# Substitutions in a nanobody against SchA

The target is the ABM domain of protein SchA from Streptomyces halstedii.

Target sequence: VRVVLMLDIRDGTQAEVLDAYERMSDRVAAVPGHISDQLCQSLENPTQWLITSEWESAPEFLAWANSEEHLEMVRPLEPYVRGTHSMRYSVL

Starting nanobody, numbered sequentially: QLQLVESGGGLVQAGGSLRLSCTASGSVDEMGWFRQGPGKEREFVAYIYIVSGIKYYADSVKGRFTISRDNAKNTLYLQMNSLKSEDTAVYYCAAIDTGSFGYSVWGKGTRVTVSS

The predicted pose of the binder on its target:
Amino acid sequence: VRVVLMLDIRDGTQAEVLDAYERMSDRVAAVPGHISDQLCQSLENPTQWLITSEWESAPEFLAWANSEEHLEMVRPLEPYVRGTHSMRYSVL
Amino acid sequence: QLQLVESGGGLVQAGGSLRLSCTASGSVDEMGWFRQGPGKEREFVAYIYIVSGIKYYADSVKGRFTISRDNAKNTLYLQMNSLKSEDTAVYYCAAIDTGSFGYSVWGKGTRVTVSS
């Protein structure tokens, strides 16, 4: 499963978002089924970022995504982000 | 805001069956069931991607529980057969809010008690 979380970040918060992402990425690396993640910035729109991740299975991702640990991991990002959109894909 | 309302919980003897329902107040792409037993952490039970119909089950319920959906009623079902005392829990309906950080939206839960 590949997950894409699109982020619309607030102006002037890039350093804070990067810091929050690094802490989240370190913690999620230990979650069962997690394979990888990346943080990306749009080449056309600098306030449009995304986090993409890959998981061994949908149940493992869903168990994490619906956990209190997930909520705690993403809460530090909330002040710096105007909006989000999450999409999930099967890896063919 | 998206709201989820569960129903159908109750007391049932081991080996029995029960069907849970969850009605969503708005459009969702995926829904599932989680449960929390006495003194335990919340655990995954079953999940469905609504358009594709792809389903996932926890190993502990595979072959006994069936997740399904009635699109016309915007309602998710969990058919629970061959119930065991270990299935005693509060059952929660959940959906992913695609307009957020992927936060789950949760119902208030419905209690299932399996007596021996």
């Amino acid at each position: 499963v590949r997950v894409v979380l699109m982020l619309d970040i607030r102006d002037g918060t890039q350093a804070e978002v990067l810091d929050a992402y690094e802490r989240m990425s370190d913690r999620v690396a230990a979650v069962p089924g997690h394979i990888s993640d990346q943080l990306c910035q749009s080449l056309e729109n600098p306030t449009q970022w995304l986090i993409t991740s890959e998981w061994e299975s949908a149940p493992e991702f869903l168990a994490w995504a619906n956990s209190e640990e997930h909520l705690e991991m993403v809460r530090p990002l909330e002040p710096y982000v105007r909006g989000t959109h999450s999409m999930r894909y099967s890896v063919l | 805001q998206l709201q989820l309302v569960e129903s159908g919980g109750g007391l049932v003897q081991a080996g029995g069956s029960l069907r849970l329902s969850c009605t969503a107040s708005g459009s969702v792409d995926e829904m599932g069931w989680f449960r929390q037993g006495p003194g335990k952490e919340r655990e995954f039970v079953a999940y469905i991607y609504i358009v594709s119909g792809i389903k996932y089950y926890a190993d502990s319920v595979k072959g006994r529980f069936t997740i399904s959906r009635d699109n016309a009623k915007n309602t998710l079902y969990l058919q629970m057969n061959s119930l065991k005392s270990e299935d005693t829990a509060v059952y929660y309906c959940a959906a992913i809010d695609t307009g957020s950080f992927g936060y789950s939206v949760w119902g208030k839960g419905t209690r299932v008690t399996v007596s021996s």

Every structure and effect described here is a computed prediction, unconfirmed by experiment.

## The binder's CDR3 and CDR1 loops

Trial 1 changes serine 100 and phenylalanine 101, both in CDR3, to leucine. The starting design has no reliable placement on the target, so their contacts are unknown. The pair keeps predicted affinity about at baseline. The placement stays uncertain, and the starting design remains the template, the best design so far, on which each trial builds.

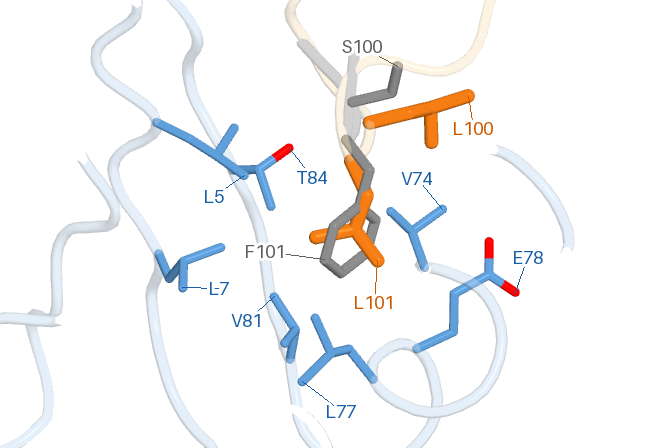
Serine 100 and phenylalanine 101 to leucine near target Glu78, Val81 and Thr84, with old side chains gray, new ones orange and target residues blue. Only one of the repeated predictions is pictured each time, with dashes for its possible hydrogen bonds; the description keeps to bonds found in a majority of the models.

Trial 2 changes serine 104, another CDR3 residue with unknown contacts, to threonine. With this installed, the nanobody is predicted to be a superior binder. It now adopts a defined position, with Thr104 hydrogen bonding to target Asn66. Threonine's branching may help orient its hydroxyl. The substitution joins the template.

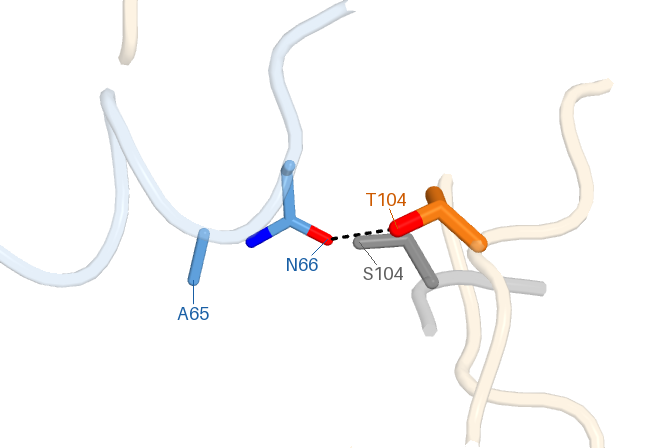
Serine 104 to threonine, with target Ala65 and Asn66.

Trial 3 changes phenylalanine 101, which rests against target Glu78, Val81 and Thr84, to leucine. The modelled interface becomes weaker. The binder loses its defined position, suggesting that this template depends on the ring's broad surface.

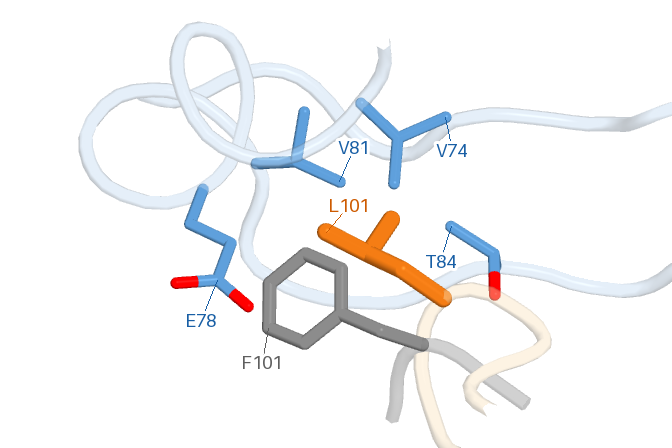
Phenylalanine 101 to leucine, with target Val74, Glu78, Val81 and Thr84.

Trial 4 changes glutamate 30 in CDR1 to tryptophan and threonine 104 to tyrosine. Glu30 forms a salt bridge with target Arg88, and Thr104 bonds to target Asn66. Against the template, the pair sharply lowers predicted affinity. No dependable complex emerges. Both substitutions replace a polar partner with a bulky ring, and either could be responsible.

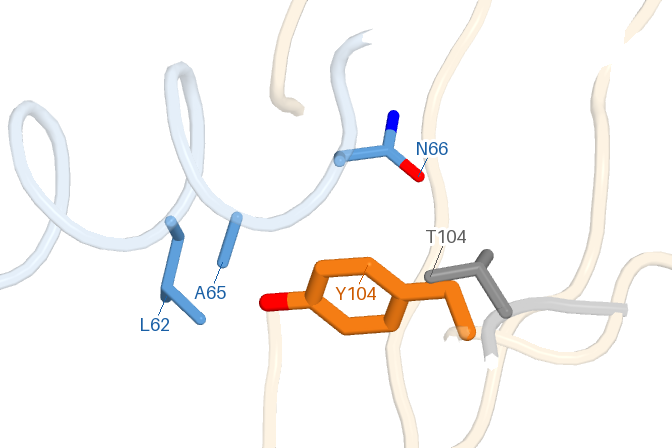
Threonine 104 to tyrosine, with target Leu62, Ala65 and Asn66.

Trial 5 changes valine 28 in CDR1 to threonine and threonine 98 in CDR3 to glutamine. Neither old residue touches the target consistently. The result is expected to be a slightly superior binder. The new residues also lack steady contacts, leaving the gain unexplained. Both are carried forward.

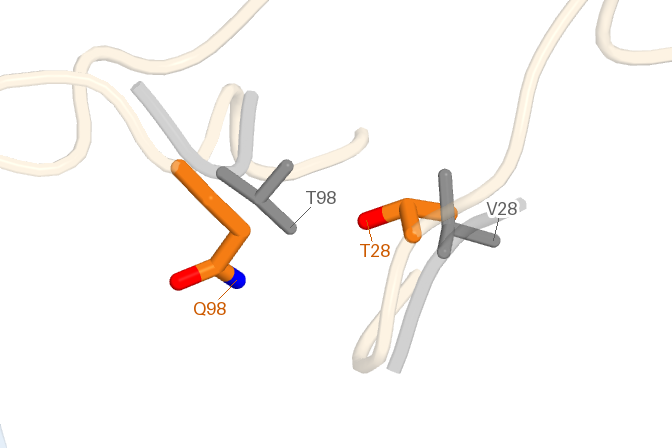
Valine 28 to threonine and threonine 98 to glutamine, with no target residue close enough to draw.

Trial 6 changes isoleucine 96, which grazes target Asn66 from the start of CDR3, to tyrosine. The computed interface becomes neither stronger nor weaker. Tyr96 brushes target Ser86 and Arg88, and binder Gln98 gains hydrogen bonds to target Thr84 and His85. Lost packing on target Leu62, Leu71 and Glu78 may offset these gains. The template is unchanged.

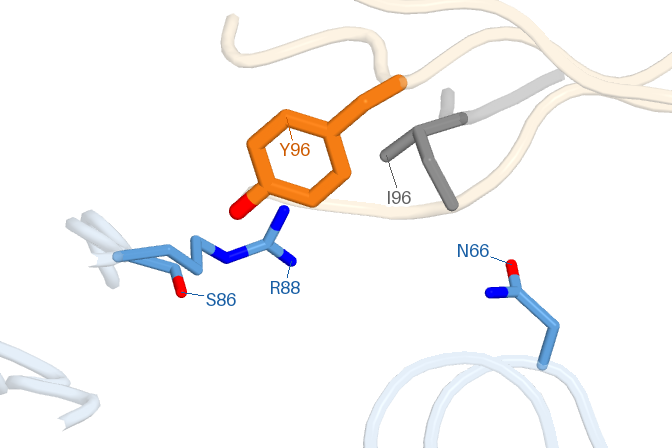
Isoleucine 96 to tyrosine, with target Asn66, Ser86 and Arg88.

## Aromatic side chains facing the target's helices

Trial 7 changes tyrosine 103 in CDR3 to lysine. The tyrosine lies against target Leu71 and Glu78 and hydrogen bonds to the latter. The substitution lowers predicted affinity. Lys103 only skims Leu71 and forms no salt bridge with Glu78, so a complementary charge apparently cannot replace the ring and its hydroxyl.

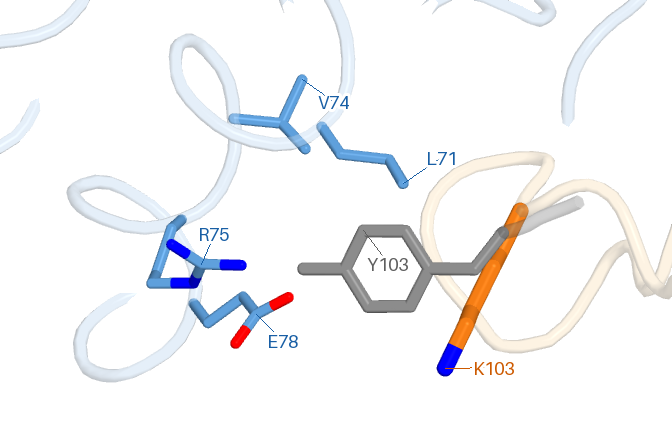
Tyrosine 103 to lysine, with target Leu71, Val74, Arg75 and Glu78.

Trial 8 changes tyrosine 56 to histidine, serine 100 to glutamine and tyrosine 103 to tryptophan. Tyr56, flanking CDR2, covers target Ala58 and Leu62. Ser100 bonds through its backbone to target Thr84, and Tyr103 meets target Leu71 and Glu78. With all three installed, the nanobody is predicted to be a far inferior binder. It has no reliable placement, and the loss cannot be assigned to one substitution.

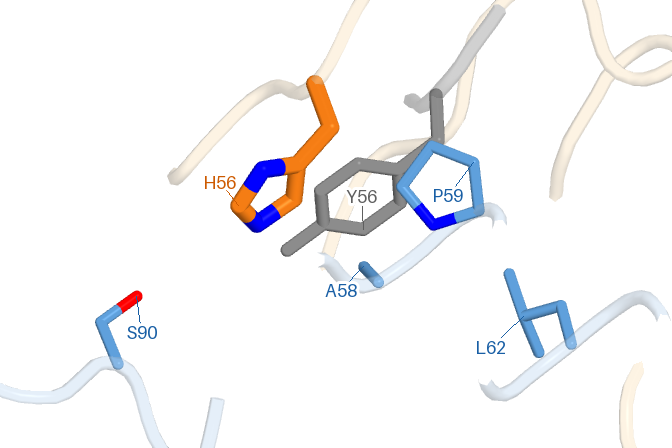
Tyrosine 56 to histidine, with target Ala58, Pro59 and Leu62.

Trial 9 changes aspartate 29 in CDR1 to threonine, glutamine 98 to threonine and tyrosine 103 to glycine. Only Tyr103 has steady contacts, with target Leu71 and Glu78. The modelled interface becomes much weaker. Its geometry is now uncertain. Removing the ring plausibly contributes, though the other substitutions may too.

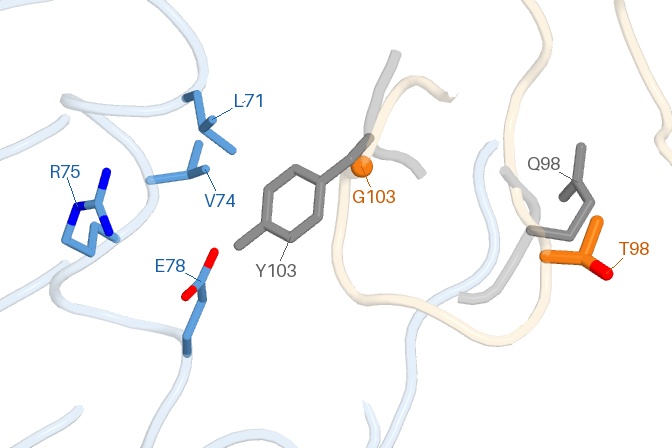
Tyrosine 103 to glycine and glutamine 98 to threonine, with target Leu71 and Glu78.

Trial 10 changes serine 100 to proline and phenylalanine 101 to leucine. Ser100 bonds to target Thr84, while Phe101 spans target Val74, Leu77, Glu78, Val81 and Thr84. Predicted affinity stays near baseline, and the template stands. Pro100 preserves the backbone bonding, while Leu101 packs only against Glu78. Proline may stiffen the loop enough to compensate for the reduced packing.

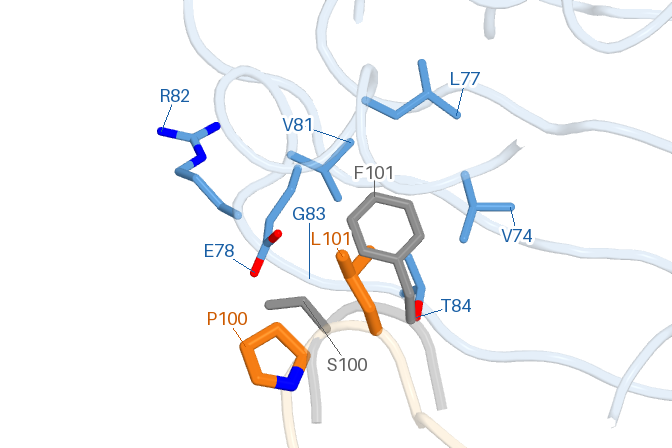
Serine 100 to proline and phenylalanine 101 to leucine, with target Glu78, Val81 and Thr84.

Trial 11 changes phenylalanine 101, on that same largely nonpolar patch, to asparagine. The nanobody is expected to prove a far inferior binder. It no longer settles in a clear position, probably because a small polar amide covers such a surface poorly.

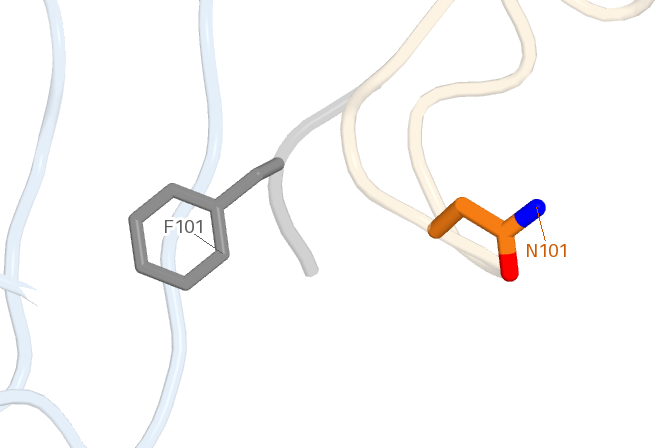
Phenylalanine 101 to asparagine, with the old binder laid onto the new pose and no target residue close enough to draw.

Trial 12 changes tyrosine 103 to glycine alone, removing the side chain that meets target Leu71 and Glu78. The computed interface becomes weaker. Gly103 makes no lasting contact, and new interactions elsewhere, including a salt bridge from binder Arg42 to target Glu68, seem insufficient to replace the ring. The loss is milder than in trial 9, suggesting that the other substitutions there added to it.

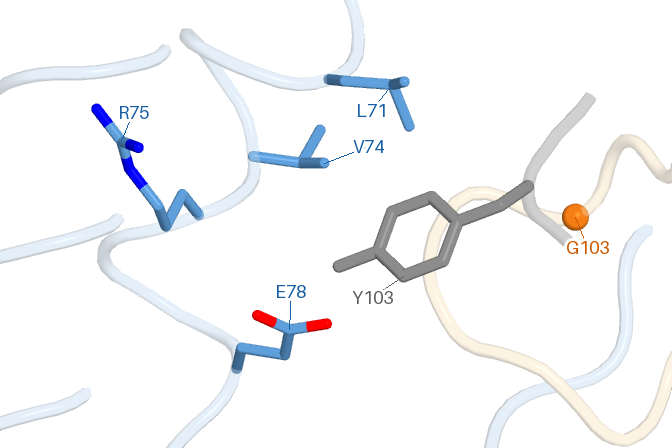
Tyrosine 103 to glycine, with target Leu71, Val74, Arg75 and Glu78.

Trial 13 changes tyrosine 47, which leans on target Leu62 from the edge of CDR2, to phenylalanine. This greatly lowers predicted affinity. No trustworthy placement remains, although only a hydroxyl is removed. That group shows no hydrogen bond to the target, so the contacts do not explain the loss.

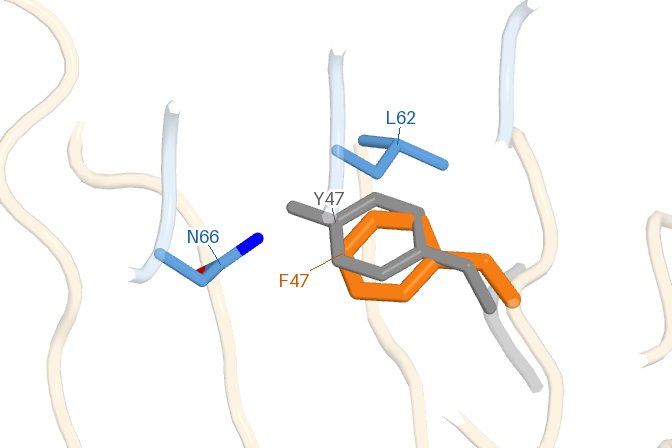
Tyrosine 47 to phenylalanine, with target Leu62 and Asn66.

## CDR2, CDR3 and the target's strand

Trial 14 changes tyrosine 49 in CDR2 to phenylalanine, isoleucine 96 to tyrosine and phenylalanine 101 to leucine. Tyr49 lightly touches target Leu62 and Arg88, Ile96 grazes target Asn66, and Phe101 covers the patch around target Val81. With these installed, the nanobody is predicted to be a far superior binder, and it becomes the template.

Binder Phe49, Tyr96 and Glu30 now all pack against target Arg88, whose flat, charged group suits aromatic and acidic neighbors. Tyr96 also meets target Ser86, and Leu101 fits against target Glu78, Val81, Gly83 and Thr84. Binder Gln98 engages target His85 and Ser86. Since neither Tyr96 nor Leu101 helps alone in earlier trials, the substitutions may cooperate to seat the binder along the strand, although Phe49 is never tested separately.

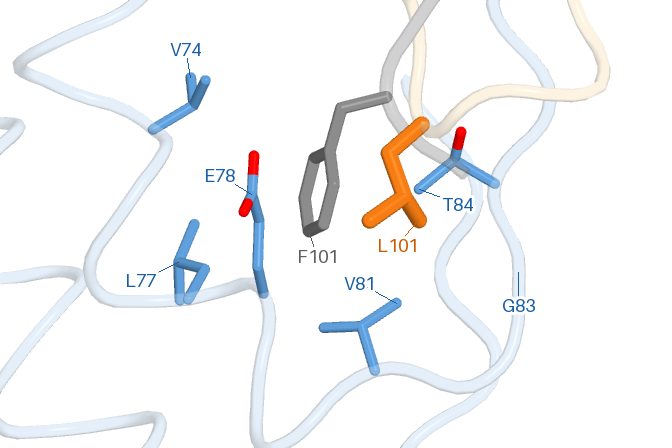
Phenylalanine 101 to leucine, with target Glu78, Val81, Gly83 and Thr84.

Trial 15 changes glutamine 98 to serine. The glutamine packs against and hydrogen bonds to both target His85 and Ser86, the latter at its backbone. The modelled interface becomes weaker. Ser98 scarcely reaches target Thr84 and His85, and is probably too short to reproduce the amide's bonds.

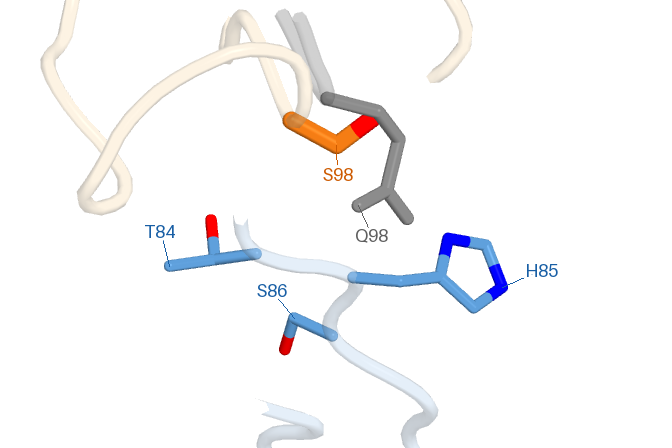
Glutamine 98 to serine, with target Thr84, His85 and Ser86.

Trial 16 changes tyrosine 56 to isoleucine, tyrosine 96 to alanine and glutamine 98 to histidine. Tyr56 rests on target Ala58 and Pro59, while the other two line the strand at His85, Ser86 and Arg88. The combination keeps predicted affinity about at baseline and is not retained. Ile56 adds contact with target Leu62, and His98 reaches target Ala65, Asn66 and Ser86. Binder Gly99 also gains backbone bonds to the strand. Together these may balance the packing lost around Arg88.

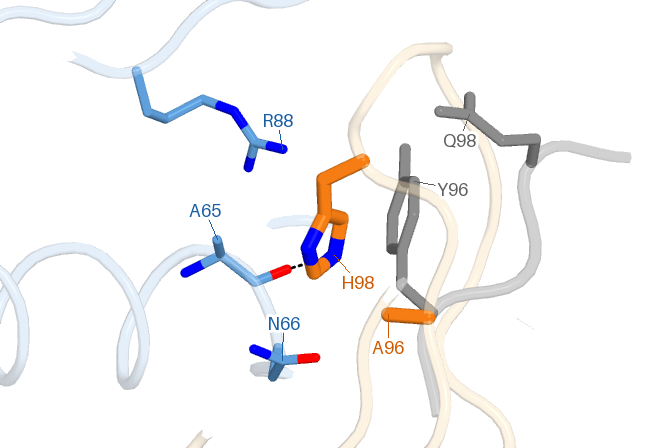
Glutamine 98 to histidine and tyrosine 96 to alanine near target Ala65, Asn66 and Arg88, with the old binder laid onto the new pose.

Trial 17 changes glutamine 98 to serine and leucine 101 to tyrosine. Gln98 holds target His85 and Ser86, and Leu101 touches target Glu78, Val81, Gly83 and Thr84. The result is predicted to be an inferior binder. Tyr101 hydrogen bonds to the target backbone at Val81 and Arg82, and Ser98 makes just a backbone bond to His85. The decline resembles trial 15, so losing glutamine may be enough to account for it.

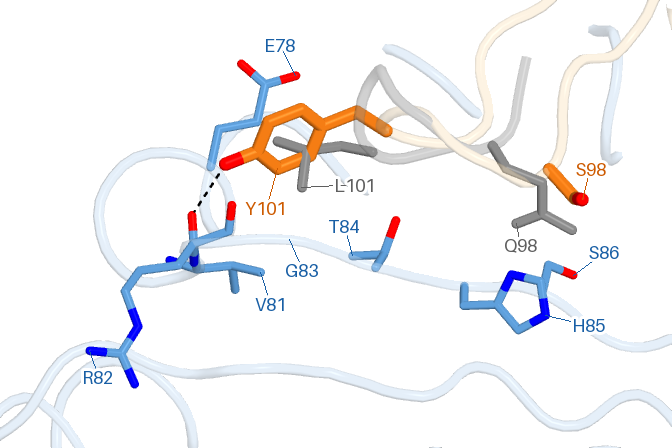
Glutamine 98 to serine and leucine 101 to tyrosine, with target Val81, Arg82, His85 and Ser86.

Trial 18 changes serine 100, which has no consistent contact in this template, to leucine. The computed interface becomes slightly stronger. Leu100 lies against target Arg82 and bonds through its backbone to target Thr84, while binder Tyr103 loses its hydrogen bond to target Glu78. Packing along the arginine may steady the loop, with the lost bond limiting the gain. Leu100 joins the template.

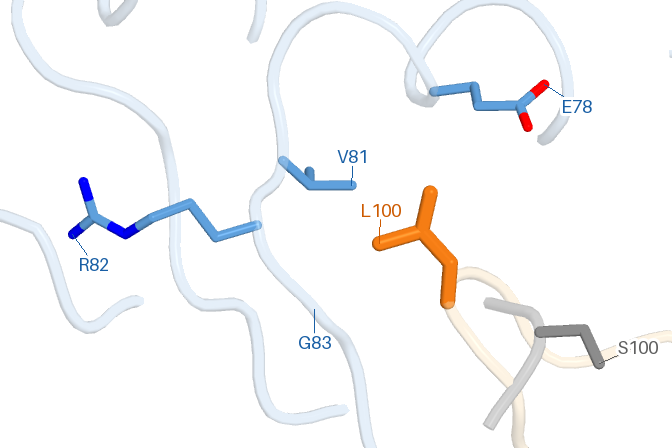
Serine 100 to leucine, with target Glu78, Val81, Arg82 and Gly83.

Trial 19 changes valine 51, a CDR2 residue with no steady target contact, to alanine. Predicted affinity remains about at baseline. Ala51 is equally uninvolved, which likely explains the indifference, and the template keeps valine.

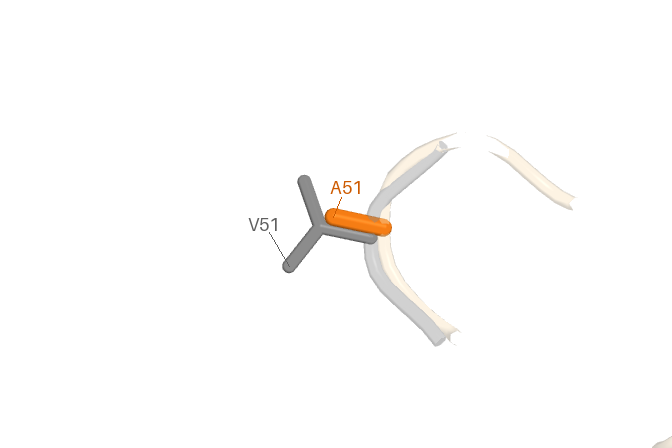
Valine 51 to alanine, with no target residue close enough to draw.

## The whole interface

The best design is the template from trial 18, carrying Thr28, Phe49, Tyr96, Gln98, Leu100, Leu101 and Thr104. It is predicted to bind far better than the start, with moderate confidence in the modelled interface.

Final sequence: QLQLVESGGGLVQAGGSLRLSCTASGSTDEMGWFRQGPGKEREFVAYIFIVSGIKYYADSVKGRFTISRDNAKNTLYLQMNSLKSEDTAVYYCAAYDQGLLGYTVWGKGTRVTVSS

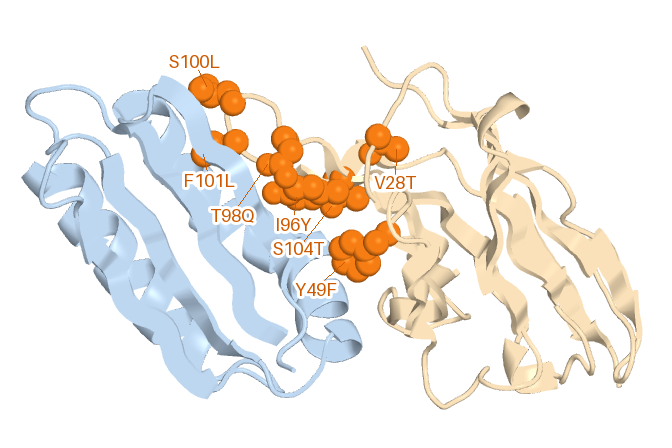
The final complex, with the target pale blue, the binder pale orange and side chains that differ from the start as orange spheres.

The predictions favor a binder that follows the target's strand from Arg82 to Arg88. Binder Glu30 and aromatic residues at 49 and 96 surround Arg88, a long polar side chain at 98 reaches His85 and Ser86, and Leu100 covers Arg82 while its backbone pairs with Thr84. Position 101 prefers a hydrophobic side chain, with the choice of phenylalanine or leucine depending on the other substitutions. On the target's helices, binder Phe44, Tyr47 and Tyr56 cover the stretch from Ala58 to Ala63, while Thr104 bonds to Asn66, flanked by binder Phe34 and Trp106.

The predictions disfavor serine at 98, asparagine at 101, removal of the Tyr47 hydroxyl, and bulky rings at 30 and 104 together. They also favor tyrosine over lysine or glycine at 103, although that comparison comes from an earlier template and Tyr103 is not among the final design's main contacts.